How can an antibody grip a surface where oily side chains lie among charged ones? This largely helical site on a SinR family protein from Acinetobacter asks a binder to cover isoleucines and tyrosines while leaving nearby lysine, arginine and aspartate with either polar partners or access to water.

Target sequence: MSYYTIMFETDDANFGRVEDAIHIVSKGHCQKIAHNFWVVNTIHPDAKKVRDYIKNYLKLDFDDKVFVVAVKEDESPWASWGLDKQVVDWLTSRP

Starting antibody Fv: VH: QVQLQQSGPRLVRPSQTLSLTCAISGDSSENEVNVDSWIRQSPSRGLEWLGRTLANSPGFNKYAVSVESRITVNPDTSRNQFTLQLNSVTPEDTALYYCARISYDFFDYILKFYWGQGTLVTVSS VL: QSALTQPASVSGSPGQSITISCTGTSSNIGGYSYVHWYQQHPDKAPKVLLYEDSKRPSGVSSRFSGSKSGNTASLTISGLQAEDQADYHCQSYSIDTRGVFGGGTKLTVL

Co-folded model of the target and the binder:
């Protein structure tokens, strides 16, 4: 299992489908950080596979953006400011 | 082979709750995510999508606007099944009810579609 | 009352090609939405013919093809055969992630 960050830029009307795509690719092991920014924990082997699934599921075109970064495992891979307690708790609970 | 087997009553009286169960059997892959749906069919309305559940994300259930005040779809992953509850039924809810699954393989993007055998439910006094 | 509009019936002779349309809006057919097509013989559950506009599952004949332009999806059956006589349904998901079906099309093979 690996952690990925996923950022989107797409039509606001499409964001319900973004949530579906994220829950599908992660089997529900996901956390929304901001409107267009998610963290997922998934068995996908690399960021390219995660991107390719998301792009295909959402039918993204050249005007849309998706950016996927694999989170390297180290002792403190994230830091945040202004996030809700639920979000911070999820990020620190690490399965 | 994945199979969807439906069960539940075939006659329901008006104002009661219609409850159906869809049991899934056969091989499953941990690489697949399943979207489980209920669909009904009648001569006057054709196929009508009622709702779906994401078994690992039950908070993201979605229902048709026409029934959303009366419907609940519940996953039961421990029994590998999901249920439909439709409250306060009327004769207009008489239909052939199907459960269905779309399986997403998130490595190869192939979708697999499975349908139950159908359950004809009559709502009548 | 179906959110997606299909012709109620179409007919063709063996060996001909026919096309069944499925028309909606930019929120349920056009743009980002995918369309699935199902075949249904009498007294049987629907069976997927095409998914995500034009993809054929394993075991589905290449005589079935799909396309989409604007707010209209199309199913084309070439080399029409007697066993193609069935009902045909289109489905999509609206942008709000709710599923919608067409009214269905009865295909008669003359």
């Amino acid at each position: 299992m690996s952690y990925y960050t996923i950022m989107f830029e797409t039509d606001d009307a499409n964001f319900g489908r973004v949530e579906d795509a994220i829950h599908i690719v992660s089997k529900g092991h996901c956390q929304k950080i901001a409107h267009n920014f998610w963290v997922v924990n998934t068995i996908h082997p690399d960021a390219k596979k995660v991107r390719d699934y998301i792009k295909n599921y959402l039918k993204l075109d050249f005007d849309d953006k998706v950016f996927v970064v694999a989170v390297k495992e180290d002792e403190s891979p994230w830091a945040s400011w202004g996030l809700d307690k639920q979000v911070v708790d999820w990020l620190t609970s690490r399965p | 082979q994945v199979q969807l087997q439906q069960s539940g009553p075939r006659l329901v009286r008006p104002s009661q709750t219609l409850s159906l169960t869809c049991a899934i059997s056969g091989d499953s892959s941990e690489n697949e995510v399943n979207v489980d749906s209920w669909i009904r069919q009648s001569p006057s309305r054709g196929l009508e999508w009622l709702g779906r559940t994401l078994a690992n994300s039950p908070g993201f259930n979605k229902y048709a606007v026409s029934v959303e005040s009366r419907i609940t779809v519940n996953p039961d992953t421990s029994r590998n099944q999901f249920t439909l509850q439709l409250n306060s039924v009327t004769p207009e809810d008489t239909a052939l009810y199907y459960c269905a699954r779309i399986s997403y393989d998130f490595f190869d993007y192939i979708l697999k579609f499975y349908w139950g055998q159908g359950t004809l439910v009559t709502v009548s006094s | 009352q179906s959110a997606l509009t299909q012709p109620a019936s179409v007919s063709g002779s063996p060996g001909q090609s026919i096309t069944i349309s499925c028309t909606g809006t930019s929120s349920n057919i056009g743009g980002y939405s995918y369309v699935h097509w199902y075949q249904q013989h009498p007294d049987k559950a629907p069976k997927v013919l095409l998914y995500e506009d034009s993809k054929r599952p394993s075991g589905v004949s290449s005589r079935f093809s799909g396309s989409k332009s604007g707010n209209t999806a199309s199913l084309t059956i070439s080399g029409l055969q007697a066993e193609d006589q069935a009902d045909y349904h289109c489905q999509s998901y609206s942008i709000d992630t709710r599923g919608v079906f067409g009214g269905g099309t009865k295909l008669t093979v003359l």

Residues are numbered sequentially along each chain, not by an antibody scheme. All structures and effects on binding described here come from structure prediction, not from laboratory experiments. Each variant is compared with its parent, the best design so far.

## Variant 1: two tyrosines

What follows from heavy-chain Y109→P in CDR-H3 and light-chain Y32→G in CDR-L1?

Computed binding goes down sharply, and the complex cannot be modelled reliably. In the parent, heavy-chain Y109 rests on target D52 and Y53, while light-chain Y32 touches target N14 and hydrogen-bonds to R17 and D64. Both rings are removed, and proline may also distort its loop, so neither swap can be blamed alone.

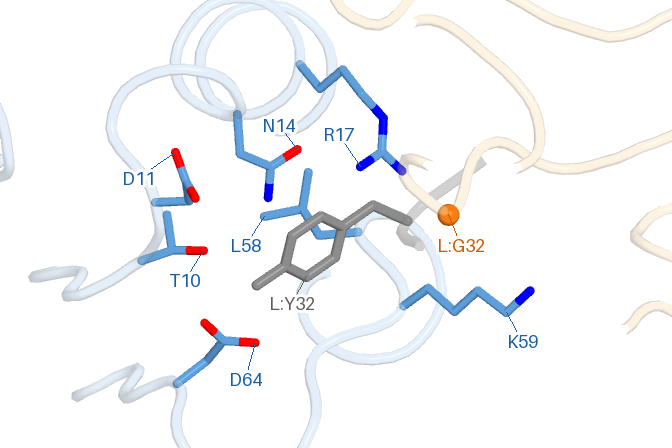
Light-chain Y32→G is overlaid on the parent's pose, with the old side chain gray, the new residue orange and target residues including N14, R17 and D64 blue. The close-ups each come from a single predicted structure, whose polar contacts are dashed; the description keeps to bonds found in a majority of the models.

## Variant 2: histidine and leucine

How does the design fare with heavy-chain N31→H in CDR-H1 and light-chain I95→L in CDR-L3?

The modelled interface improves, and this becomes the parent. Heavy-chain N31 only grazes the target, whereas histidine packs against target I43. Light-chain L95 keeps the contact with target A13 but gives up N14. The histidine ring may help by covering nonpolar surface, though its effect is not isolated.

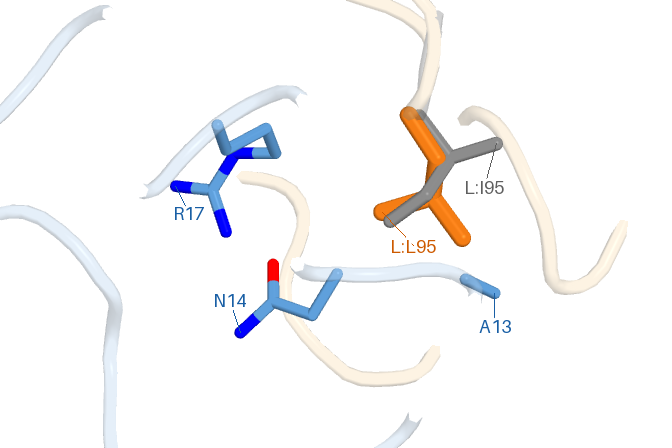
Light-chain I95→L is shown beside target A13, N14 and R17.

## Variant 3: hydroxyl groups

What happens when heavy-chain S57→T and F60→Y, both in CDR-H2, join light-chain Y32→S?

The variant is predicted to bind far worse, with no trustworthy placement on the target. The parent's heavy-chain S57 hydrogen-bonds to target H23, and its F60 lies across target E19, D20 and H23. Added bulk might crowd that helix, while light-chain serine lacks tyrosine's reach toward target T10 and D64.

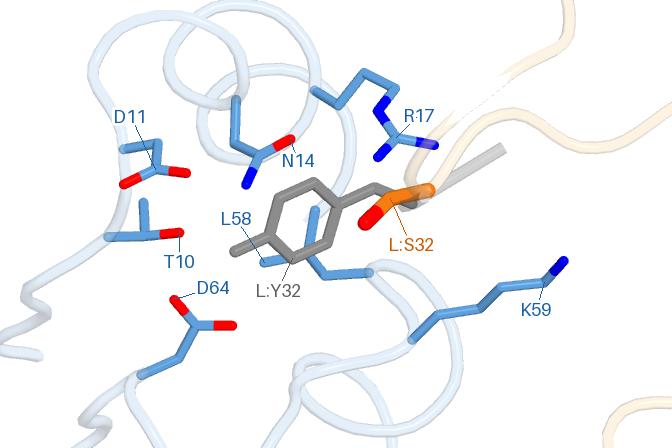
Light-chain Y32→S appears with target T10, N14, R17 and D64.

## Variant 4: around H23 and K59 of the target

Do heavy-chain F60→L and light-chain G31→N and Y34→F in CDR-L1 make a difference?

Computed binding stays about level, and the parent is kept. Heavy-chain L60 still covers target E19 and H23, though not D20. Light-chain position 31 remains marginal, and F34 keeps its contact with target K59 but loses the hydrogen bond to the target N56 backbone. A new bond from light-chain T97 to target D20 may offset these losses.

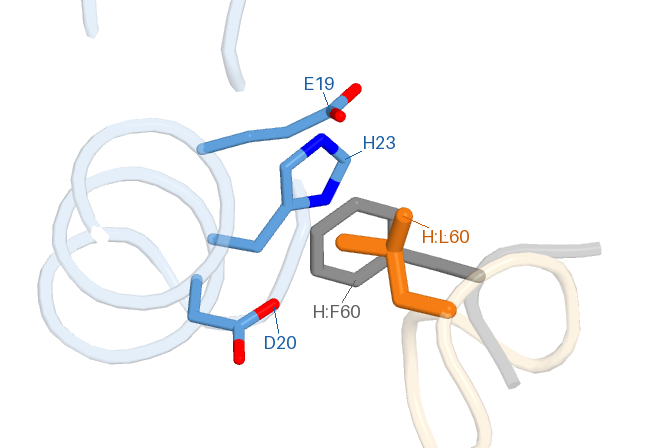
Heavy-chain F60→L is drawn with target E19, D20 and H23.

## Variant 5: redistributing bulk

What is the effect of heavy-chain N56→W in CDR-H2 and F107→Q in CDR-H3, plus light-chain L95→V?

The modelled interface deteriorates. Tryptophan adds target I24 to the existing K27 contact, but glutamine loses phenylalanine's packing against target P45, and the shorter valine scarcely reaches target A13. The lost nonpolar contacts plausibly outweigh the gain.

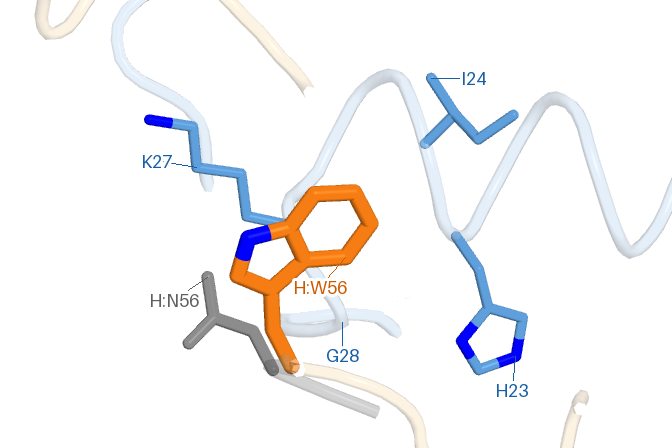
Heavy-chain N56→W is shown among target H23, I24, K27 and G28.

## Variant 6: serine and glutamine

Where do light-chain Y32→S and L95→Q take the design?

It is predicted to bind worse. Tyrosine hydrogen-bonds to target T10 and D64 and packs against D11 and N14, whereas serine only skims the surface. Neighbouring light-chain S33 also loses its backbone bond to target K59. Since glutamine still contacts target A13, the contacts point toward CDR-L1 as the likelier cause.

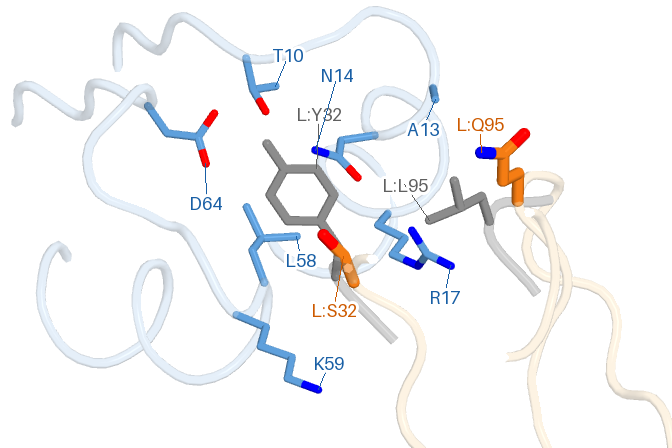
Light-chain Y32→S and L95→Q appear with target A13, N14, R17, K59 and D64.

## Variant 7: alanine and serine

What if the same light-chain positions take Y32→A and L95→S?

Computed binding goes up, and both swaps carry forward. Alanine gives up tyrosine's contacts but settles against target L58 and K59, forming a backbone-to-backbone hydrogen bond with K59. Serine retains target A13, and heavy-chain L54 and F60 gain target H23 and I24, respectively. A small residue may let CDR-L1 approach closely, although serine at light-chain 32 makes no such bond in variant 6, so size alone is an incomplete explanation.

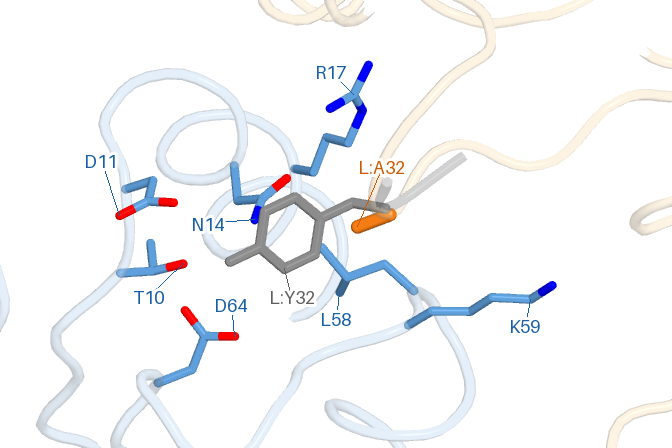
Light-chain Y32→A is shown with target N14, L58, K59 and D64.

## Variant 8: glycine, aspartate and threonine

How do heavy-chain A55→G in CDR-H2, light-chain S27→D in CDR-L1 and light-chain S95→T play out?

The modelled interface deteriorates severely. Glycine loses only glancing contacts with target K27 and G28, aspartate preserves a backbone bond to target R17, and threonine still meets target A13. These local changes do not explain so large a drop, though heavy-chain F60 also loses target D20 and I24.

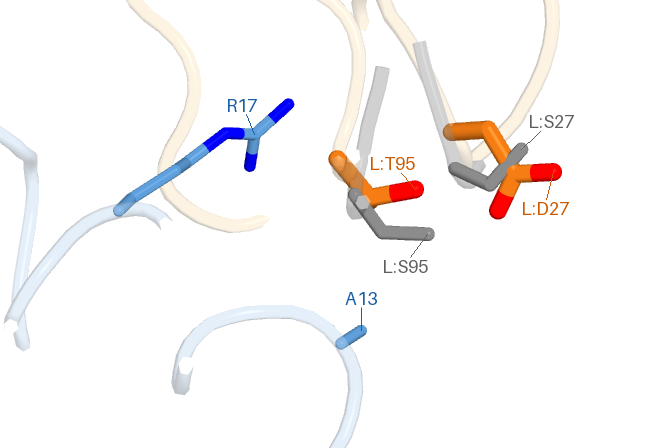
Light-chain S95→T and S27→D are drawn beside target A13 and R17.

## Variant 9: two acids and a proline

What comes of heavy-chain S29→D in CDR-H1 and Y109→P, together with light-chain T97→E in CDR-L3?

Predicted binding falls steeply, and no dependable pose emerges. In the parent, heavy-chain S29 is peripheral, but Y109 lies against target Y53 and N56. Light-chain T97 sits on target G16, R17 and D20, where glutamate could be repelled by the aspartate. Proline is again a suspect, though again not tested alone.

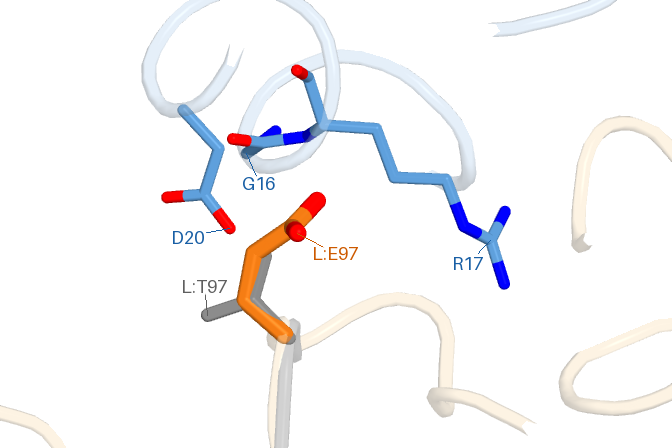
Light-chain T97→E is overlaid on the parent's pose near target G16, R17 and D20.

## Variant 10: small chemical changes

How does the parent respond to heavy-chain S57→G and G59→A in CDR-H2, with light-chain Y34→F?

Computed binding goes down. Two hydroxyl groups disappear, along with hydrogen bonds to target H23 and the target N56 backbone, and neither new heavy-chain residue holds a steady contact. Because Y34→F is tolerated in variant 4, the CDR-H2 swaps look more responsible, although that comparison involves a different parent.

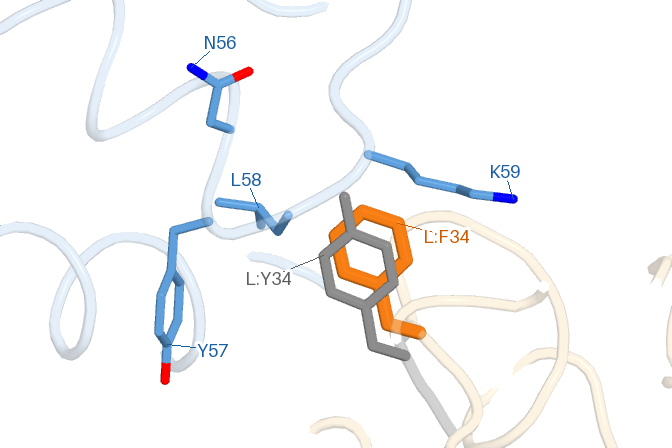
Light-chain Y34→F appears with target N56, Y57, L58 and K59.

## Variant 11: smaller side chains

What results from heavy-chain F106→L in CDR-H3, light-chain A32→G and light-chain Y93→T in CDR-L3?

This design is predicted to bind better and becomes the parent. Leucine keeps target K27 and I43, trades V25 for I24 and Y53, and makes a backbone hydrogen bond to H44. Its branched shape may suit this patch better than a flat ring. Glycine sheds alanine's packing but keeps the bond to target K59 and adds one to N14, while threonine preserves a backbone bond to target R17. The credit cannot be divided among the three.

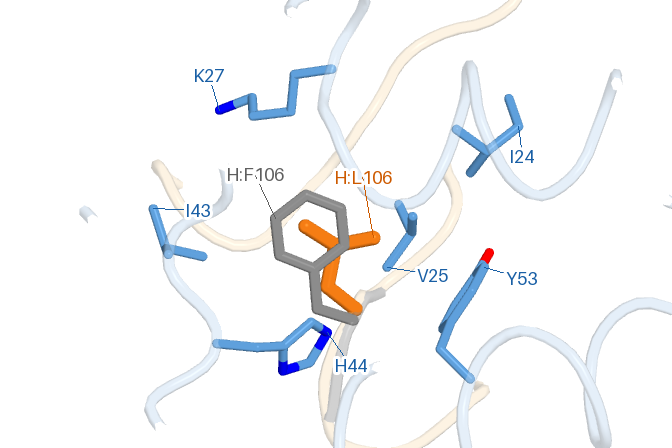
Heavy-chain F106→L is shown among target I24, V25, K27, I43, H44 and Y53.

## Variant 12: asparagine, tyrosine and arginine

What do heavy-chain Y109→N and light-chain S27→Y and S95→R do together?

The modelled interface deteriorates greatly. Asparagine hardly reaches target Y53 and N56, which the ring covers in the parent. Light-chain Y27 loses the backbone bond to target R17, and light-chain R95 brings a positive charge near that same arginine. Light-chain G32 also loses its backbone bonds, suggesting that CDR-L1 is displaced.

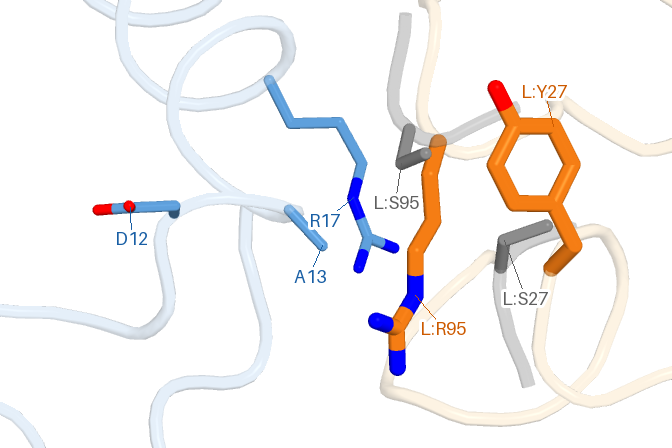
Light-chain S95→R and S27→Y are drawn with target D12, A13 and R17.

## Variant 13: larger side chains

Which way do heavy-chain L106→F and light-chain S95→L and T97→R move the prediction?

Computed binding goes down. Arginine gains a salt bridge to target D20, but phenylalanine shifts toward target P45, losing I24, K27, Y53 and the backbone bond to H44. Light-chain L95 merely brushes target A13. The new charge pair apparently fails to repay the losses elsewhere.

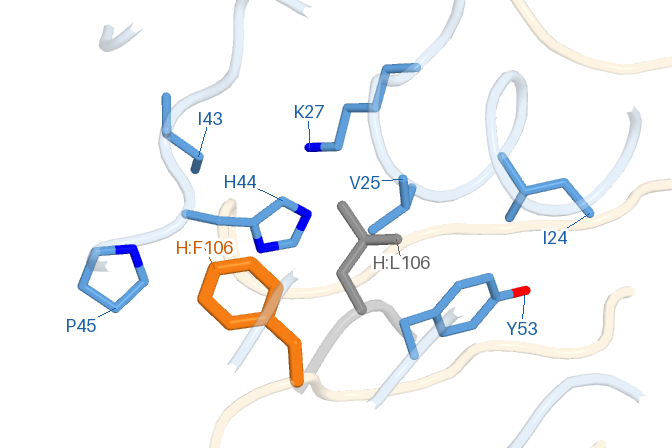
Heavy-chain L106→F appears with target I24, K27, I43, H44, P45 and Y53.

## Variant 14: at the rim

What about heavy-chain A55→Y with light-chain S33→Q in CDR-L1?

The variant is predicted to bind much worse. Both positions go from faint contact to packing, tyrosine on target K27 and glutamine on target R17. However, heavy-chain F60 leaves target D20 and I24, and light-chain S27 loses its bond to target R17. Bulk at the rim may dislodge more valuable interactions.

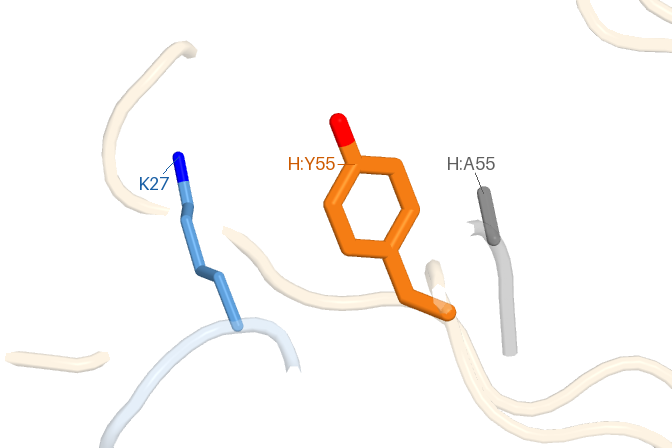
Heavy-chain A55→Y is shown next to target K27.

## Variant 15: one smaller, one larger

What happens with heavy-chain L54→S in CDR-H2 and light-chain G32→A?

The modelled interface deteriorates. Serine loses leucine's contact with target H23. Alanine keeps glycine's backbone bonds and adds packing on target N14, L58 and K59, so the missing leucine is the more plausible cause, though the pair does not prove it.

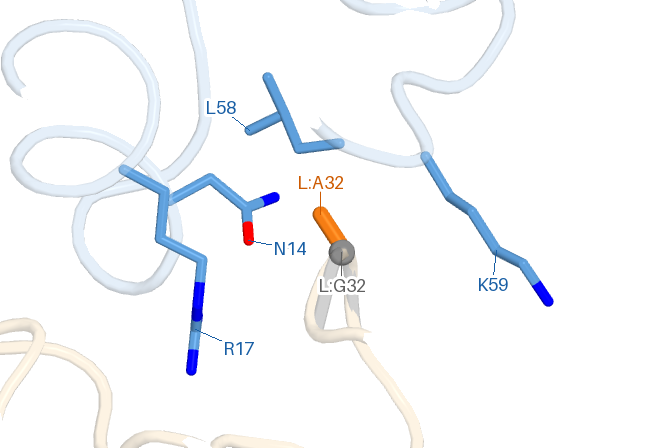
Light-chain G32→A is drawn with target N14, R17, L58 and K59.

## What the predictions favor

Variant 11 is the best overall, with a confidently modelled interface and far better predicted binding than the start. It carries heavy-chain N31→H and F106→L, and light-chain Y32→G, Y93→T and I95→S.

Final sequence: VH: QVQLQQSGPRLVRPSQTLSLTCAISGDSSEHEVNVDSWIRQSPSRGLEWLGRTLANSPGFNKYAVSVESRITVNPDTSRNQFTLQLNSVTPEDTALYYCARISYDLFDYILKFYWGQGTLVTVSS VL: QSALTQPASVSGSPGQSITISCTGTSSNIGGGSYVHWYQQHPDKAPKVLLYEDSKRPSGVSSRFSGSKSGNTASLTISGLQAEDQADYHCQSTSSDTRGVFGGGTKLTVL

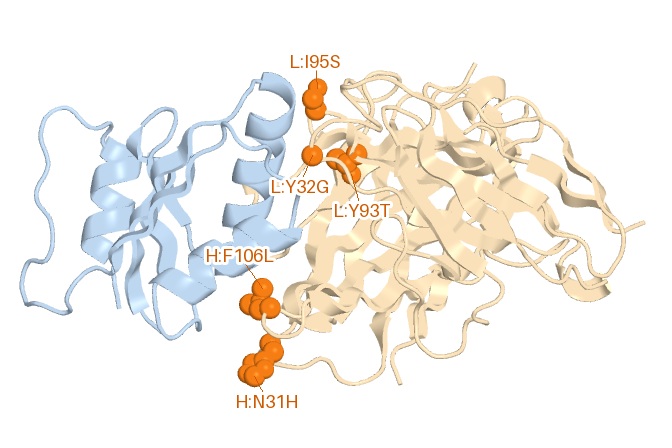
The whole final complex shows the target in pale blue and the binder in pale orange, with side chains that differ from the start as orange spheres.

The predictions favor nonpolar and aromatic cover from CDR-H3: heavy-chain Y104, L106, F107 and Y109 over target I24, I43, Y53 and Y57. Around target H23 they favor hydrophobic heavy-chain residues at 54 and 60, with a hydrogen-bonding serine at 57. Salt bridges pair heavy-chain R52 with target D20 and light-chain D53 with target K59.

On the light chain, the preferred designs have glycine or alanine at 32, bonding to the target K59 backbone, and compact serine and threonine at 95 and 97. The backbones of light-chain 27 and 93 engage target R17.

Because the swaps come in groups, the cautions are inferences. The predictions argue against replacing heavy-chain Y109 with proline or asparagine, stripping contacts from target H23, placing positive charge beside target R17, and adding bulk at heavy-chain 55 together with light-chain 33.